User: I'm looking at a nanobody aimed at an MTH1187 family thiamine-binding protein from the DPANN group of archaea. The sequence may be only one domain of it.
Target: MLAQVSIFPTDKGASVSEYVVDAIRYIRSECRHRGMGCEVTSMATLIEGGMDDVYGVVIGAHRILRARSDRVYLVMTIDDRKDRQDSITRKKARIEELLLKG
Starting nanobody: QVQLQESGGGLVQAGGSLRLSCAASERISSFRFMGWFRQGPGKEREFAAAILIDEGLTYYADSVKGRFTISRDNDKNTVYLQMNSLKPDDTAVYYCAALRPKLYFDLLKPSDYDYWGQGTQVTVSS

The two are predicted to dock like this:
Amino acid sequence: MLAQVSIFPTDKGASVSEYVVDAIRYIRSECRHRGMGCEVTSMATLIEGGMDDVYGVVIGAHRILRARSDRVYLVMTIDDRKDRQDSITRKKARIEELLLKG
Amino acid sequence: QVQLQESGGGLVQAGGSLRLSCAASERISSFRFMGWFRQGPGKEREFAAAILIDEGLTYYADSVKGRFTISRDNDKNTVYLQMNSLKPDDTAVYYCAALRPKLYFDLLKPSDYDYWGQGTQVTVSS
């Protein structure tokens, strides 16, 4: 399962960046411990792993932020394809290959 | 068997400070979180602070934020709670708790923690 995750508190005003960085650090740490793929982009964090691990990481990030905030905004986009692994790396490599040909 | 042993509790005047320690019988790097809960007279056990052992990220209840600091020493297998500017309302039994890696958990929920110390009394007089 591949997921794109953007999560942040909505009640922190100018201080929001500190909380976003903490959520990203948490997500990266969980992915490492669970053997998941993880890539931070300018707009989101991409994670890849088993369905329960992906949801578990996102739920954990959500609860971490809710421990410090009264309102959390989460956008999650999921591509769930049976018997696929390394989709983050594979999609990036495929795009780079096509760009070189064209 | 994992054992957690708290120390450092006692009687202190309001405005004073205490440092609690929690020594683990195994390497704390085997835990995802370690933290402190407290239970005041006639109250339920409530979350006070936690630390993500790997990254050192810290989390606090609003009632203690800015006054309490959680930290860890991996070499000593120990987690600390520095409590400053203590108030009578901080009077409680303080419990150390540890949480192993698991699929789902709630950091604030006592029942999601796998191991508990026996507690240490902190009493803050006015």
Residues are numbered straight along each chain, not by an antibody scheme. How does the starting design sit?

Advisor: It lies across helical surface on the target, using all three CDRs. In CDR1, R32 pairs with the target's S29 and E30, while F33 packs on Y26 and I64. In CDR2, D54 and E55 face the target's arginines, and L57 and Y59 add packing. In CDR3, K102 and L103 hydrogen-bond to target R34 through their backbones, Y104 sits against D52, G56 and I59, F105 against Y26, D106 against R63, and L108 against A67. Keep in mind that both the complexes and the verdicts on binding here come from computer modelling; nothing has been measured.

User: Start with CDR2. D54 hydrogen-bonds to target S29 and forms a salt bridge with target R32. Does D54S do anything to binding at all?

Advisor: Yes, it is predicted to weaken it, so the template stays as it is. The model gives no trustworthy placement for S54, so its new contacts can't be read. A likely reason is charge: serine is polar but neutral, and can't replace aspartate's salt bridge to an arginine.

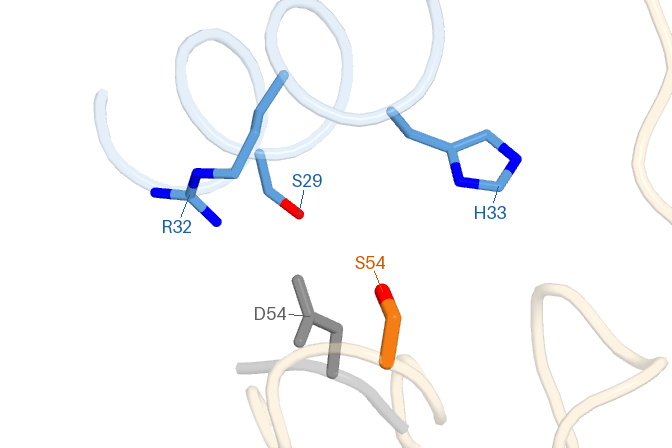
D54S in close-up, with the old side chain in gray, the new one in orange and target residues S29, R32 and H33 in blue. Dashes in these pictures mark polar contacts in a single prediction; the text follows the consensus of the predictions, so the two can differ.

User: Now CDR1. R32 on the nanobody hydrogen-bonds to target S29 and makes a salt bridge with target E30. Would swapping the template for the R32F variant improve our hit against the target?

Advisor: No, the prediction is a setback, and R32 is kept. F32 isn't placed reliably either. Phenylalanine brings bulk and an aromatic ring but no positive charge, so the partnership with E30 is probably what the design misses.

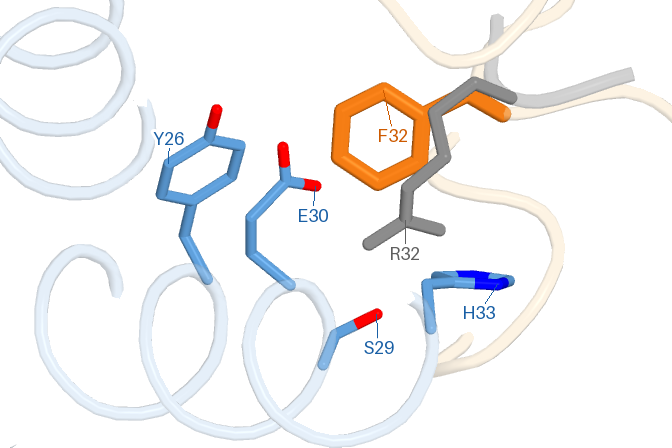
R32F in close-up, with target residues Y26, S29, E30 and H33.

User: What about two CDR3 mutations together, L103N/Y104R? L103 hydrogen-bonds to target R34 through its backbone and packs on D52 and D53. Y104 hydrogen-bonds to D52 and packs on G56 and I59. Which direction does the affinity for the target move?

Advisor: Downward, according to the model, and the template is unchanged. Neither new side chain has a dependable position. The pair swaps a greasy residue and an aromatic one for two strongly polar ones, which plausibly costs packing. Because the mutations arrive together, the loss can't be assigned to either.

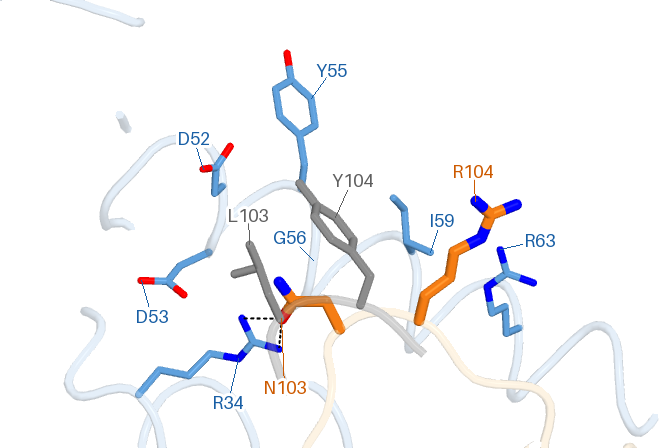
L103N/Y104R in close-up, with target residues R34, D52, D53, Y55, G56, I59 and R63.

User: Next door is F105, which packs on target Y26. Suppose F105H were present. Would this binder become a poorer binder of the target?

Advisor: No, a better one, by prediction, and this design becomes the template. H105 now hydrogen-bonds to target Y26, and its backbone hydrogen-bonds to target R63. Nearby, the nanobody's L107 also gains packing on I64. Histidine keeps an aromatic ring while adding polarity, which may suit a spot beside a tyrosine hydroxyl better than a purely greasy ring does.

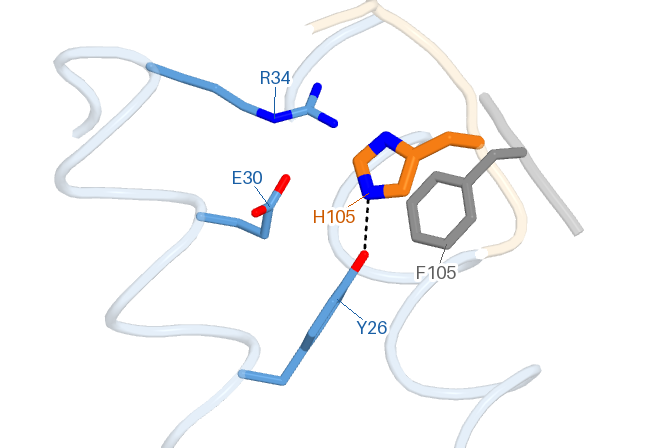
F105H in close-up, with target residues Y26, E30 and R34.

User: D106 follows directly. In the template it packs on target R63 and forms a salt bridge with it. What verdict would you give D106Y for binding the target?

Advisor: Unfavourable: predicted binding goes down by a large margin, so D106 remains. The model can't settle where Y106 goes. Tyrosine is bigger and can still hydrogen-bond, but it has no negative charge to offer R63, and that is the likeliest cost.

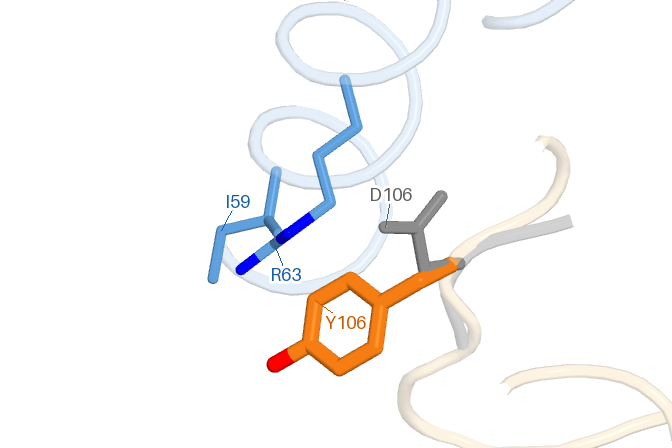
D106Y in close-up, with target residues I59 and R63.

User: Here's another pair, L52V/H105Y. L52 in CDR2 only grazes target S29. H105 has the hydrogen bond to target Y26 and the backbone one to R63. Does L52V/H105Y strengthen the binding of the binder to the target?

Advisor: Yes, it is expected to strengthen binding, and the double mutant becomes the template. V52 still only grazes S29. Y105 keeps the backbone hydrogen bond to R63 and now hydrogen-bonds to target E30 instead of Y26, while L103 loses its packing on D53. A tyrosine hydroxyl beside an acidic residue is a sensible match, but the two mutations weren't separated, so V52 may share the credit.

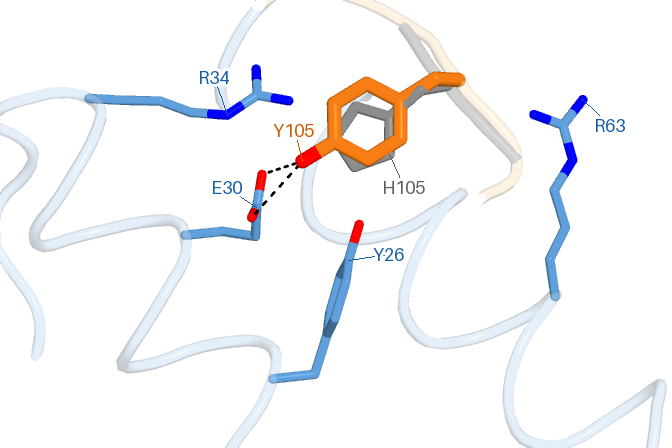
H105Y, from the L52V/H105Y design, in close-up with target residues Y26, E30, R34 and R63.

User: Back to R32. In the current template it hydrogen-bonds to both the side chain and the backbone of target S29, makes its salt bridge with E30 and packs on H33. Does R32N do anything to binding at all?

Advisor: Yes, it weakens it, and the predicted drop is large. The template keeps R32. N32 has no reliable placement. Asparagine can hydrogen-bond, so polarity alone doesn't seem to be enough; as with R32F, the positive charge opposite E30 is gone.

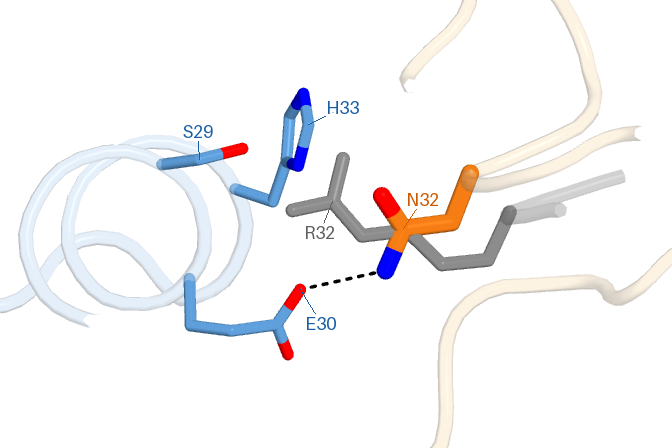
R32N in close-up, with target residues S29, E30 and H33.

User: And L103? It still hydrogen-bonds to target R34 through its backbone and packs on D52. Would swapping the template for the L103M variant improve our hit against the target?

Advisor: No, it's a lateral change in the predictions, so the template stands. M103 keeps the backbone hydrogen bond and packs on both D52 and D53. Elsewhere the nanobody's K65 gains a salt bridge with target D22, while K102 loses its backbone hydrogen bond to R34. Methionine is about as greasy as leucine and similar in size, which fits a flat result.

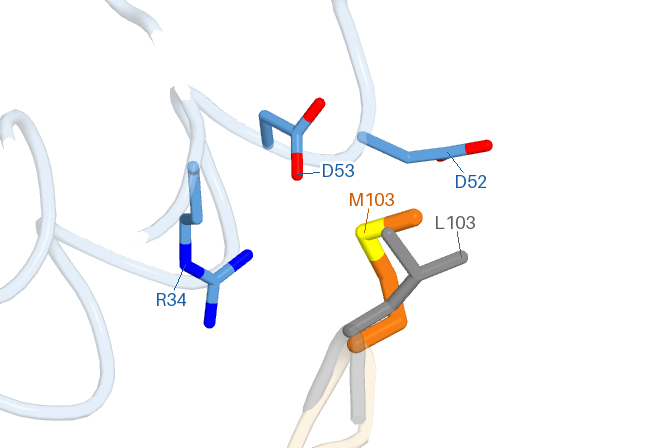
L103M in close-up, with target residues R34, D52 and D53.

User: Let me return to D54. In this template it does little more than brush target H33. Which direction does the affinity for the target move with D54I?

Advisor: Downward, the model suggests, and D54 is retained. I54 has no lasting contact with the target. The old contact is too slight to explain the loss firmly, but isoleucine, like serine earlier, removes a negative charge from a region rich in target arginines.

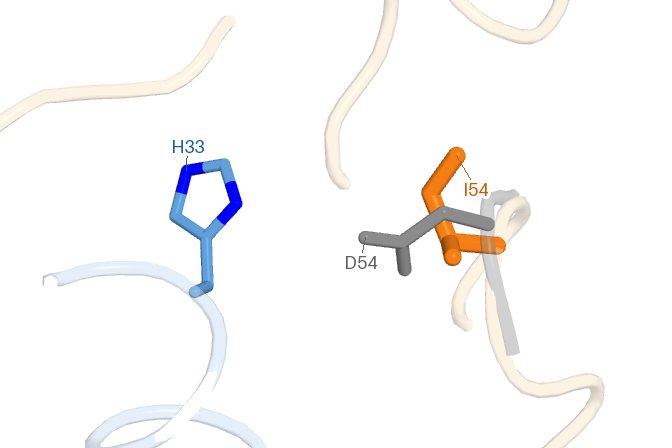
D54I in close-up, with target residue H33.

User: Its neighbour E55 does more: it packs on and hydrogen-bonds to target S29, and forms a salt bridge with target R32. Suppose E55Y were present. Would this binder become a poorer binder of the target?

Advisor: Yes, a much poorer one by prediction, so the template keeps E55. Y55 does pack on both S29 and R32, but the hydrogen bond and salt bridge disappear. The nanobody's D62 also loses its packing on target R68. Packing against an arginine apparently doesn't make up for losing the opposite charge.

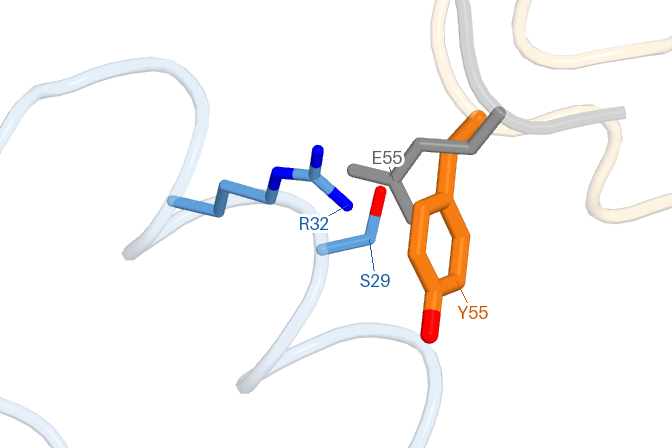
E55Y in close-up, with target residues S29 and R32.

User: Still in CDR2, L57 packs on target R25. What verdict would you give L57Q for binding the target?

Advisor: Unfavourable; binding is predicted to go down, and L57 stays. Q57 merely skims R25, S29 and R32. K65 picks up a salt bridge with target D22, but that doesn't rescue the design. Glutamine is polar where leucine is greasy, so weaker packing is the probable cause.

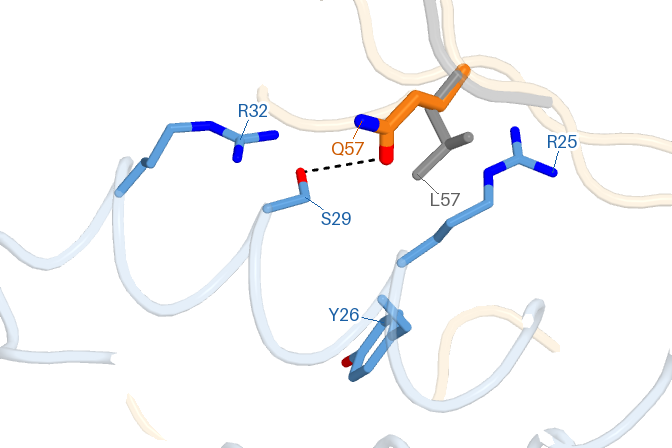
L57Q in close-up, with target residues R25, Y26, S29 and R32.

User: On to F33 in CDR1, which now lies only loosely against target Y26 and E30. Does F33I strengthen the binding of the binder to the target?

Advisor: No, binding is expected to get weaker, and F33 remains in the template. I33 holds no steady contact with the target. Y105 gains packing on E30 but loses its backbone hydrogen bond to R63. Isoleucine is greasy but lacks the aromatic ring, which may matter here, though F33's own contacts are slim evidence.

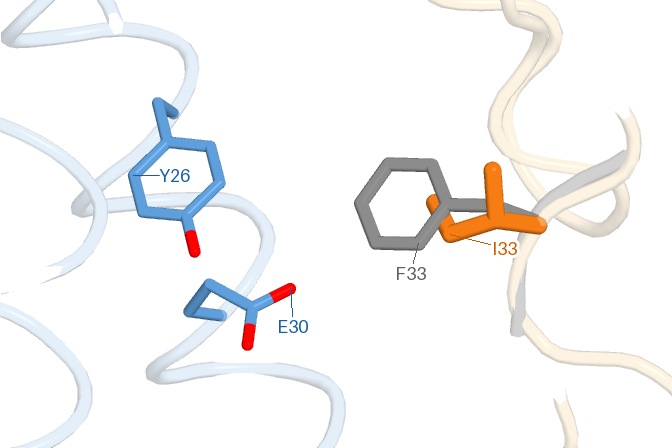
F33I in close-up, with target residues Y26 and E30.

User: Try a ring at L103, which has its backbone hydrogen bond to target R34 and its packing on D52. Does L103F do anything to binding at all?

Advisor: Not really; the prediction is neutral, and the template is unchanged. F103 keeps the backbone hydrogen bond and packs on both D52 and D53. Together with L103M, this suggests that the position accepts various greasy side chains, and that the extra touch on D53 brings no visible gain.

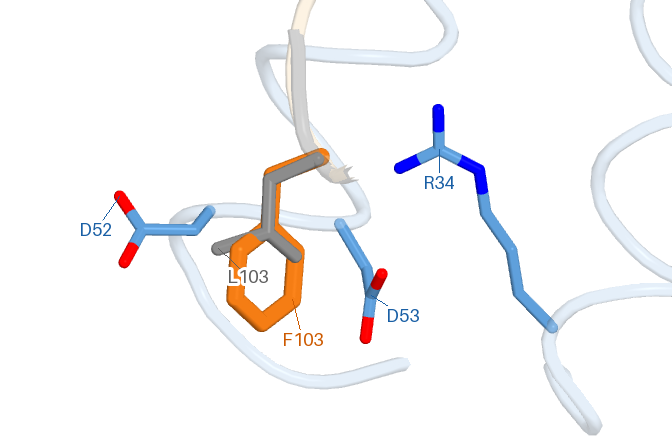
L103F in close-up, with target residues R34, D52 and D53.

User: What about L99, at the start of CDR3, which has no steady contact with the target? Would swapping the template for the L99V variant improve our hit against the target?

Advisor: Yes, an improvement, as modelled, and L99V joins the template. V99 doesn't touch the target either. Y105 gains packing on E30, yet K102 loses its backbone hydrogen bond to R34, and Y104 loses its packing on D52 and Y55. On balance, those contacts don't explain the gain. Valine is slightly smaller, so a subtle effect on the loop is possible, but that's a guess.

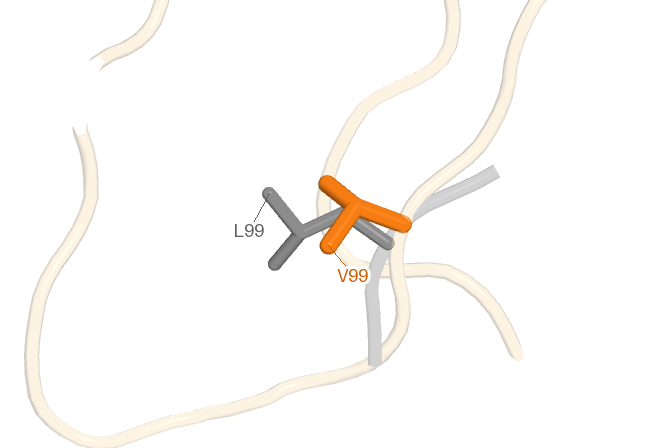
L99V in close-up, with no target residue near enough to be drawn.

User: Now the two tyrosines together, Y104F/Y105F. Y104 packs on target G56 and I59; Y105 packs on E30 and hydrogen-bonds to R63 through its backbone. Which direction does the affinity for the target move?

Advisor: Downward, by prediction, so both tyrosines stay. F104 packs on D52, Y55, G56 and I59, but F105 just skirts Y26 and G60, losing E30 and the backbone link to R63. K102 regains its backbone hydrogen bond to R34, and L108 gains packing on I64. Losing two hydroxyls in a partly charged setting could be the cause, but the pair doesn't show which one matters.

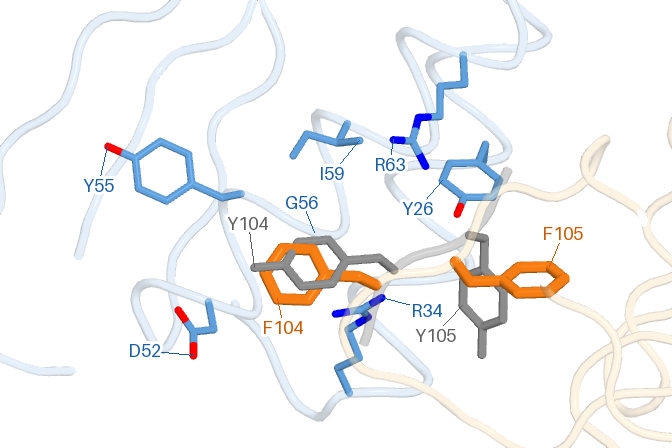
Y104F/Y105F in close-up, with target residues Y26, R34, D52, Y55, G56, I59 and R63.

User: And V52, which only just reaches target S29? Suppose V52F were present. Would this binder become a poorer binder of the target?

Advisor: Yes, a poorer one, the model predicts, and V52 is kept. That's despite new contacts: F52 packs on target Y26, and the nanobody's Y59 packs on D22 and hydrogen-bonds to the backbones of D22 and Y26. The contacts don't account for the loss. Phenylalanine is much bulkier than valine, so crowding is possible but unproven.

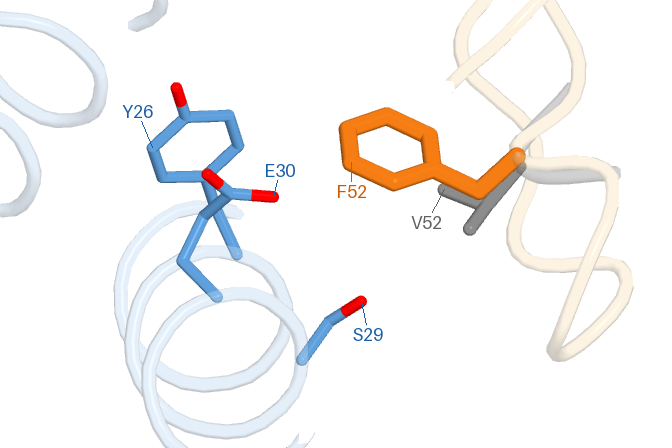
V52F in close-up, with target residues Y26, S29 and E30.

User: So which design comes out on top?

Advisor: The one carrying L52V, L99V and F105Y, the last reached by way of histidine. It is predicted to be a far better binder than the starting design, with a confidently modelled interface.
Final nanobody: QVQLQESGGGLVQAGGSLRLSCAASERISSFRFMGWFRQGPGKEREFAAAIVIDEGLTYYADSVKGRFTISRDNDKNTVYLQMNSLKPDDTAVYYCAAVRPKLYYDLLKPSDYDYWGQGTQVTVSS

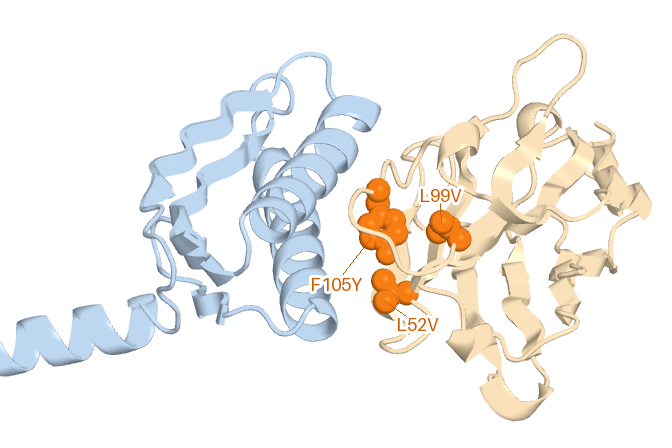
The whole final complex, with the target in pale blue, the nanobody in pale orange and the side chains that differ from the start as orange spheres.

User: What does this target want from a binder, then?

Advisor: The predictions favor matching its charges first. Keep a positive side chain at R32, facing target E30; neither an aromatic nor a neutral polar replacement holds up. Keep acids at E55 and D106, which pair with target R32 and R63, and at D54, though its direct contact is faint in the later template.

Greasy contacts come next. L57 should stay greasy, and position 103 takes leucine, methionine or phenylalanine about equally well. F33 is favored over isoleucine. At position 105, an aromatic side chain with a polar group looks best: histidine beats phenylalanine, and tyrosine does well in company with L52V. Y104 is worth keeping, but it was only changed alongside a neighbour, so its own weight is uncertain.

Avoid neutralising the charged positions, putting a polar residue at 57, or placing a large ring at 52, where valine is preferred. Valine at 99 also helps, for reasons the contacts don't reveal. And don't judge by contact gains alone: V52F adds several and is still predicted to bind worse.